Side-chain choices in a nanobody against an Ignisphaera DUF4443 protein

The starting design is a nanobody (VHH) that sits against its target, a DUF4443 domain-containing protein from Ignisphaera, mainly through CDR3. Every structure and binding effect described here is computed rather than measured.

Target: MRQVSYMGQILTTLRALFYEIVASKKGVKPSFEPAHAVKLLLILYEREPVGRNTLSKMLSLSITSVRTLIRRMREQELISVDTVGGCYLTNKGKEIVSKILSIVPRICDISRIIGEDLRLAKYAWASLIKQGVALIEKIGIVNVRDSVVTHGSKASLIIFASDEHTYIPPDYSFNETKYSSLRRLKEFLAPGNGDAIIVSFSEDPIRAEKALLNTIIDLFLDLK

Starting design: EVQVVESGGGLVQPGGSLRLSCAASGFTFTNADDVIAWYRQAPGNQHERVAIIKKLGSTDYPDSVKGRFTISRDNAKNTGYLQMNSLKSEDTAVYYCARVLVSLATGEPGLYWGQGTQVTVSS

Predicted starting complex, target first:
């Protein structure tokens, strides 16, 4: 029986699983982060089978690093490897992706959607957090924004959705009637009542995405 | 490549009904739970969104059509629908289906429009 290998155990979280995958072992500190493990799962969910060369390019990791990441994810029974066909998700891997998507149903590059009225850097990535208003209010808006920056982004923006409009908390008057970018994001991301949007800004699109994914893992995938 | 095609438009009398269909094809990574929206454009007007069905199934409508229009989705057929009841002359427009597709692998967003289908409400 694996101590951290079964999702759904009361003491094991998705966050803990991803941090186990990237842990230093025998003095070797891997070059990959929890964000790379999650992205690998999302890539396979969409495109399996996928080979190591393609994963190296898509994750911006060396072939050696990808081999190590794959081995660790196999050890957690998240993926399987066919020497001819490439990498596939296991049933456990698919269940974990489904759980992630139930919490974070949309993770996308919004660089060409957000307008100058709210643009804080050249590149922007956003995620929709299902019922994220309540979660972010407990964590603290500042703490969520700080996490994005700590993980490598230049800036972050938090957006809350209600039945009537989207707005920049805590002031309801900073809504889509004032900011056309909020209207465009509302149409694109389609948040429901009580959902939140986290935006990660960077001059480097790789950093924008990675900071967003690591924040999601740290703050929204700490589920028992 | 992803293609979006609307059908079901036509001429109808006030008070009548039409059902529009939005089929998508060429999906190599299209998520079955994609966001589907219907827009319309009458001569001289900007595009107006008249219905949206979101990834998790919730729907939204502007007041101008609420209670008369119903959006739905059949994931098995990769098709969205707009049921339009109690049609008024003000509903005369070209109706466009838009599908929002986002690659999980790259995060790249895509907004895919059909060519539109004409709805004309007149006696």
């Amino acid at each position: 029986m694996r101590q951290v290998s079964y999702m759904g155990q009361i003491l094991t979280t998705l966050r803990a699983l991803f941090y186990e995958i990237v842990a230093s072992k025998k003095g070797v500190k891997p070059s990959f982060e929890p964000a790379h493990a999650v992205k690998l799962l999302l890539i396979l969910y969409e495109r399996e089978p996928v080979g190591r060369n393609t994963l190296s390019k898509m994750l911006s990791l060396s072939i050696t690093s990808v081999r190590t990441l794959i081995r660790r994810m196999r050890e957690q029974e998240l993926i399987s490897v066919d020497t001819v066909g490439g990498c596939y998700l296991t049933n456990k891997g698919k269940e974990i992706v489904s759980k992630i998507l139930s919490i974070v149903p949309r993770i996308c590059d919004i660089s060409r959607i957000i307008g100058e009225d709210l643009r804080l850097a050249k590149y922007a990535w956003a995620s929709l957090i299902k019922q994220g208003v309540a979660l972010i209010e407990k964590i603290g808006i500042v703490n969520v924004r700080d996490s994005v920056v700590t993980h490598g982004s230049k800036a972050s923006l938090i957006i809350f959705a209600s039945d009537e409009h989207t707005y920049i908390p805590p002031d309801y008057s900073f809504n889509e009637t004032k900011y056309s970018s909020l209207r465009r994001l509302k149409e694109f991301l389609a948040p429901g009542n009580g959902d939140a949007i986290i935006v990660s800004f960077s001059e480097d699109p790789i950093r924008a995405e990675k900071a967003l994914l690591n924040t999601i893992i740290d703050l929204f995938l700490d589920l028992k | 490549e992803v293609q979006v095609v609307e059908s079901g438009g036509g001429l109808v009398q006030p008070g009548g009904s039409l059902r529009l269909s939005c089929a998508a094809s060429g999906f190599t990574f299209t998520n079955a739970d994609d966001v589907i929206a219907w827009y319309r454009q009458a001569p001289g007007n900007q595009h107006e969104r008249v219905a949206i069905i979101k990834k998790l199934g919730s729907t939204d409508y502007p007041d101008s059509v609420k209670g008369r229009f119903t959006i739905s989705r059949d994931n098995a057929k990769n098709t969205g629908y707009l049921q339009m009841n109690s049609l008024k002359s003000e509903d005369t427009a070209v109706y466009y289906c838009a599908r929002v597709l986002v690659s999980l692998a790259t995060g790249e967003p895509g907004l895919y429009w059909g060519q539109g289908t004409q709805v004309t409400v007149s006696s």

Numbering is sequential along each chain and follows no antibody scheme. In the binder's CDR3, S103 and the backbones of L104 and A105 hydrogen-bond to target E46. Binder L104 lies against target L42, Y45, E46 and L101, and binder A105 against target I43 and R47. Binder G107 pairs its backbone with that of target D109, while V102 meets target C108. Binder V100 and P109 rest on target F188, and in CDR2, K55 touches target P105.

1. S103Y puts an aromatic ring in place of the CDR3 serine that hydrogen-bonds to target E46. The predicted consequence for complex formation is a large loss. The candidate has no reliable placement on the target, so its contacts are unknown. Tyrosine may be too long to hold its hydroxyl where serine does. The starting design remains the baseline, the best design so far.

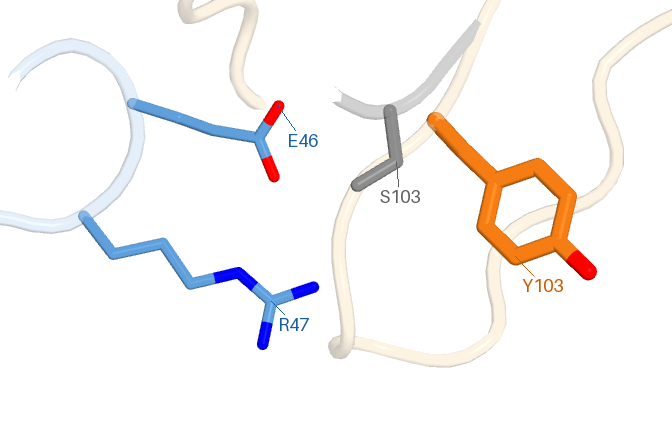
S103Y laid onto the earlier pose, with the old side chain gray, the new one orange, and target E46 and R47 blue. Here and below, any dashes link polar atoms that lie close in one sampled model; the discussion ignores those that don't recur across predictions.

2. V102S changes the CDR3 valine that rests against target C108. In the prediction, it seems to hurt binding badly. No dependable complex emerges, but a smaller, polar serine would plausibly cover this cysteine less well. Valine stays.

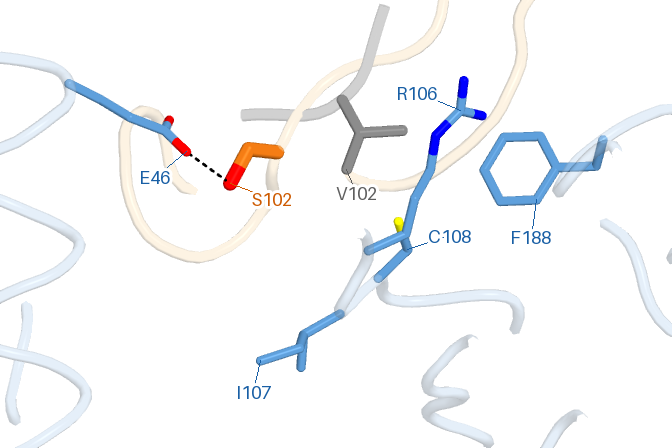
V102S with target E46, R106, I107, C108 and F188.

3. A105Y/P109R alters CDR3 where alanine touches target I43, E46 and R47 and proline touches target F188. Computed affinity decreases sharply relative to the baseline. The binder's position becomes uncertain. Tyrosine may crowd the target helix, or losing proline may loosen the loop; the effects cannot be separated, and neither change is kept.

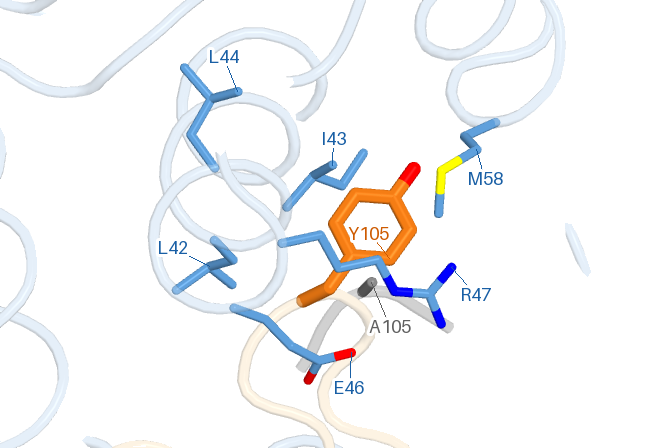
A105Y laid onto the earlier pose, near target I43, E46, R47 and M58.

4. I52M replaces a CDR2 isoleucine that has no consistent contact with the target. This variant is expected to bind much better. M52 now lies against target A190, and the binder shifts: N31 hydrogen-bonds to the backbone of target Y45, binder R49 to that of target P191, and binder D60 meets target G192. The longer, unbranched methionine probably reaches a loop that isoleucine cannot, favoring a broader interface. I52M enters the baseline.

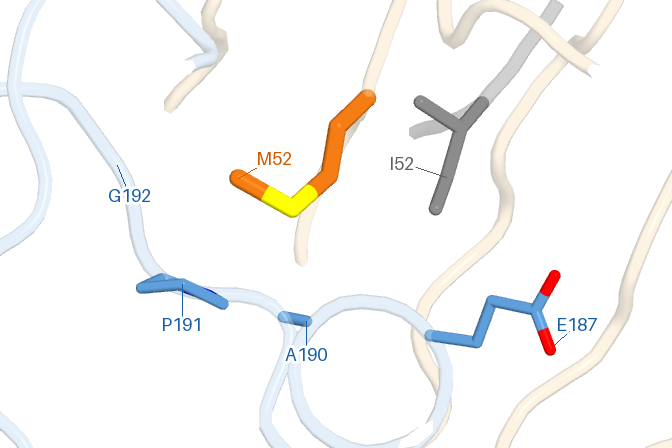
I52M with target E187, A190, P191 and G192.

5. D33E/V35D changes CDR1, where the backbone of D33 hydrogen-bonds to target R106 and binder V35 touches target A190. If the binder takes on this pair, its modelled engagement will likely be impaired. Both new carboxylates form salt bridges with target R106, yet binder M52 leaves target A190, binder P62 leaves target E164, and binder V100 loses its backbone bond to target R106. The bridges may not repay those losses and the cost of stripping water from charged groups. The pair is dropped.

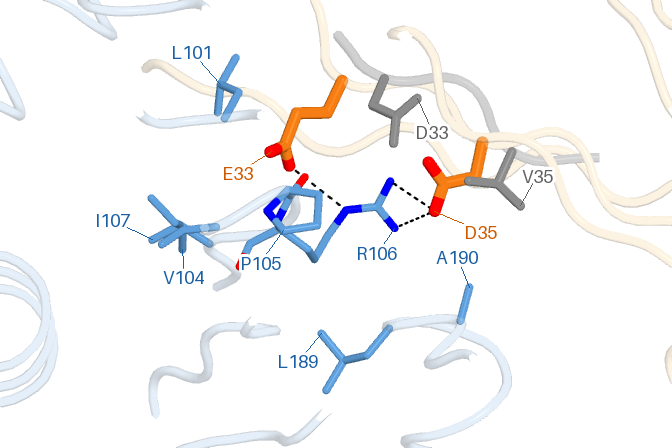
D33E/V35D with target P105, R106, I107 and A190.

6. T106S removes a methyl group from a CDR3 threonine that only grazes target K39, R47, M58, D109 and W125. In this variant, predicted recognition of the target is far poorer. No trustworthy pose results, and such faint contacts do not explain so large an effect. Perhaps the branched side chain helps shape the loop. Threonine is retained.

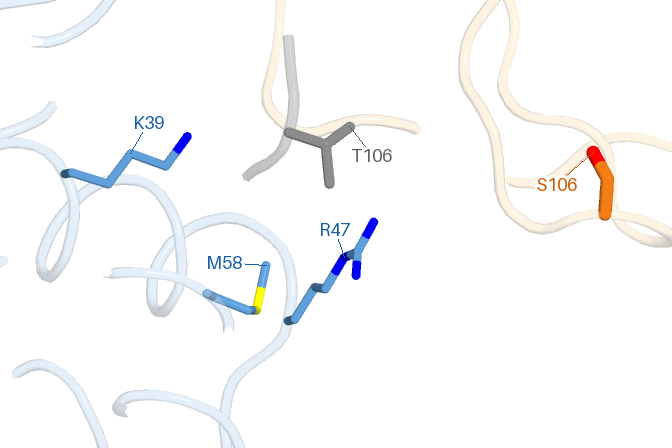
T106S laid onto the earlier pose, near target K39, R47 and M58.

7. A105S adds a hydroxyl to the CDR3 alanine, which sits against target I43 and R47 and bonds through its backbone to target K39 and E46. For complex formation, the computed result is a large loss. The candidate cannot be placed with confidence. Since even this small addition is costly on its own, the site probably needs a side chain both tiny and nonpolar. Alanine stays.

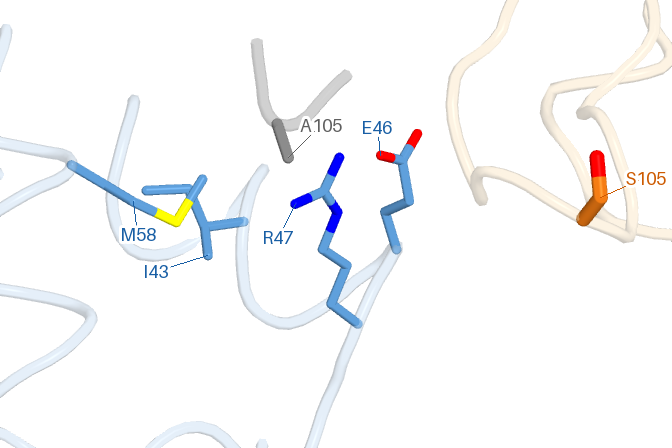
A105S laid onto the earlier pose, near target I43, E46, R47 and M58.

8. D60Y replaces a CDR2 aspartate that touches target G192 and lies near the similarly negative target E164. As modelled, the change seems to help binding. Y60 keeps the contact with target G192 without the charge conflict. Relief of repulsion is a likely reason, and a flat ring may also suit the exposed backbone of a glycine. D60Y joins I52M in the baseline.

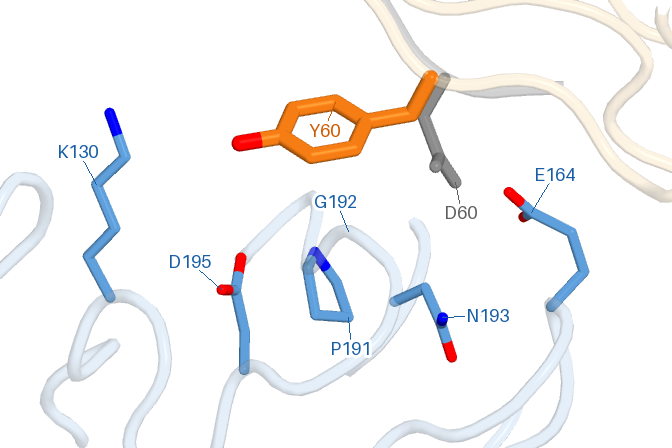
D60Y with target K130, E164, P191 and G192.

9. V35D/Y61T changes the CDR1 valine on target A190 and a CDR2 tyrosine that brushes target E164. Predicted affinity decreases relative to the baseline. D35 still touches target A190 and forms a salt bridge with target R106, while binder T61 finds no lasting partner. Both candidates carrying V35D lose ground, which suggests that charge is unwelcome beside this alanine, though neither isolates the change. The baseline stands.

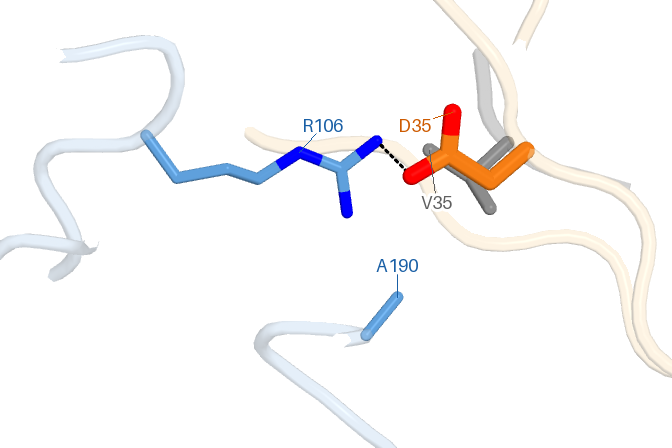
V35D with target R106 and A190.

10. A105L/T106N changes neighbors in CDR3: the alanine against target I43, E46 and R47, and the threonine skimming target R47, M58, D109 and W125. This variant is expected to bind much worse. Its arrangement on the target is unresolved. Leucine may overfill the alanine's site, but both positions have been sensitive on their own, so either change could be responsible. Neither is carried forward.

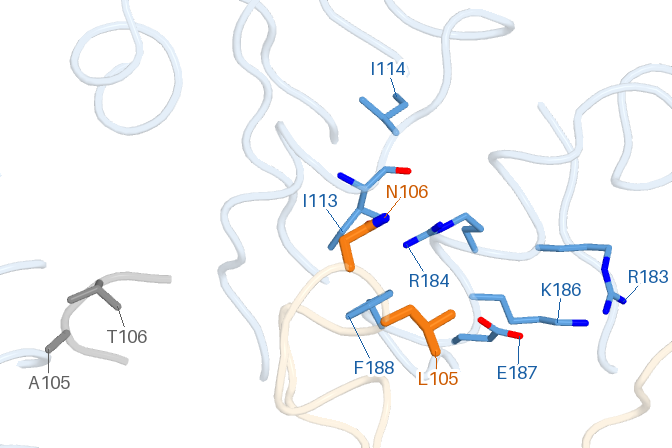
A105L/T106N laid onto the earlier pose, with target I113, R183, E187 and F188 among the residues drawn.

11. Y60D/V100T returns the CDR2 tyrosine on target G192 to aspartate and changes a CDR3 valine that touches target R106 and F188, with a backbone bond to the former. With these changes, modelled engagement is severely impaired. Neither new residue holds a contact, and the binder shifts. Its T28 meets target Y45 and its K54 pairs with target E187, but its K55 approaches the positive target R106. Binder N31, Y39 and Q46 lose target Y45, E187 and R183, respectively. Undoing D60Y probably costs something, and a polar threonine may suit the phenylalanine poorly. Both changes are discarded.

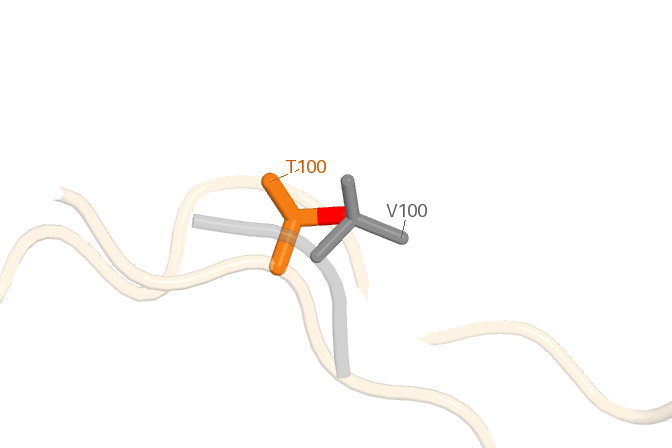
V100T with the old binder laid onto the new pose and no target residue close enough to draw.

12. P109S replaces the CDR3 proline nestled against target C108, I113 and F188. Computed recognition of the target is far poorer in this variant. S109 hydrogen-bonds to the backbone of target D109 but keeps only F188 of its former partners. Binder Q46, R49 and P62 also lose target R183, P191 and E164, respectively. A new hydrogen bond apparently cannot replace the ring's nonpolar surface and rigidity. Proline stays.

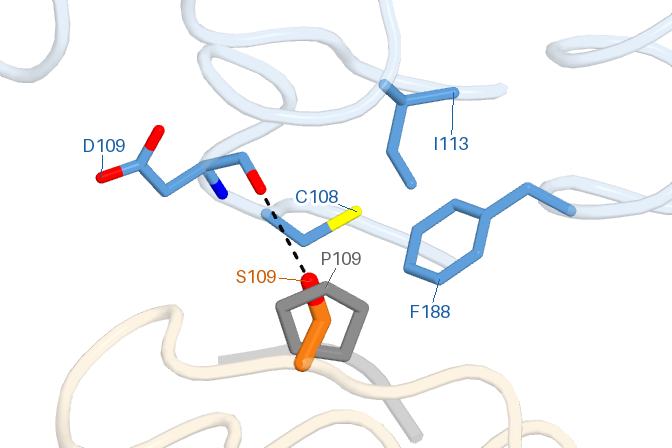
P109S with target C108, D109, I113 and F188.

13. T30K/K54E changes a CDR1 threonine with no stable target contact and a CDR2 lysine that lightly touches target P105, L128 and A190. The predicted consequence for complex formation is a gain. K30 remains unengaged, while E54 forms a salt bridge with target K130, despite lying near target D195. Binder K66 pairs with target D163, and binder L104 gains a backbone bond to target K39; binder P62 and V100 lose target E164 and R106, respectively. The charge reversal is a plausible contributor, but it is not tested alone. Both changes enter the baseline.

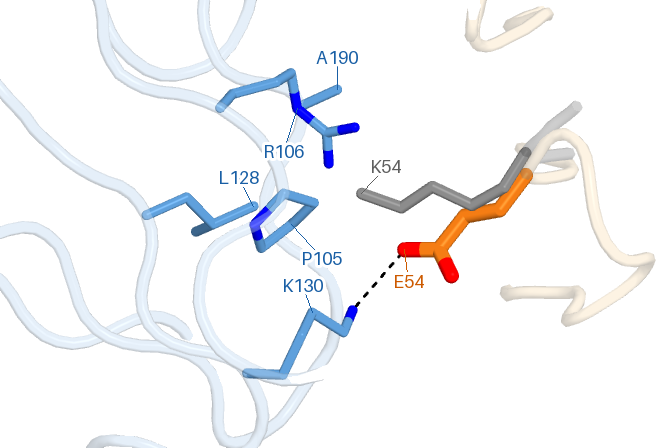
K54E with target P105, L128, K130 and A190.

14. F29V/G107S changes the CDR1 phenylalanine on target E46 and the CDR3 glycine whose backbone pairs with target D109. The pair seems to hurt predicted binding. S107 keeps the backbone bond and reaches target W125, but V29 hardly meets target E46. Binder L104 also loses its bond to target K39 and its contact with target Y45. The missing ring or the reduced backbone freedom may unsettle the loop tip. Neither change is kept.

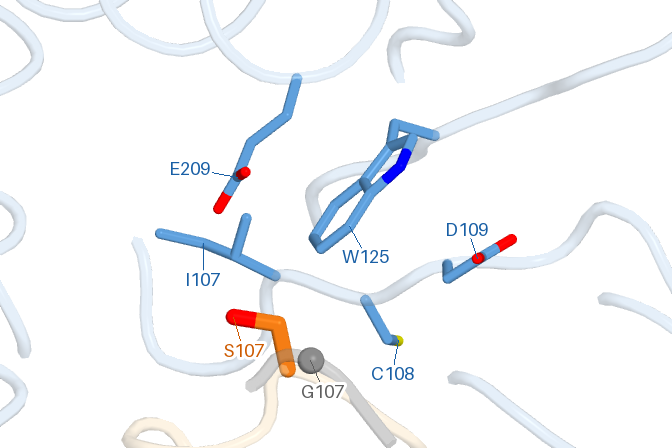
G107S with target I107, C108, D109 and W125.

The best design overall is candidate 13, which carries T30K/I52M/K54E/D60Y. It is predicted to bind far better than the start, with a confidently modelled interface.

Final design: EVQVVESGGGLVQPGGSLRLSCAASGFTFKNADDVIAWYRQAPGNQHERVAMIEKLGSTYYPDSVKGRFTISRDNAKNTGYLQMNSLKSEDTAVYYCARVLVSLATGEPGLYWGQGTQVTVSS

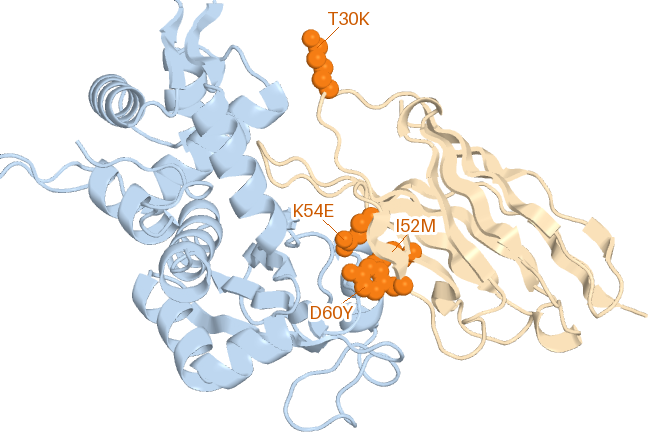
The whole final complex, with the target pale blue, the binder pale orange, and the side chains of T30K/I52M/K54E/D60Y as orange spheres.

For this target, the predictions favor a CDR3 fitted closely between the helix around target E46 and the strand around target C108. The binder needs a small hydrogen-bonding residue at 103, alanine at 105, threonine at 106, and nonpolar valine and proline at 102 and 109. Its L104 packs broadly but is never varied, while support for F29, V100 and G107 comes only from paired changes.

A second patch, around target A190 to G192, favors a flexible hydrophobic side chain at binder position 52, an uncharged aromatic at 60 and, less certainly, valine at 35 and an acid at 54 facing target K130. The predictions argue against adding bulk at the CDR3 tip, making its nonpolar contacts polar, or pursuing salt bridges to target R106 at the expense of existing packing.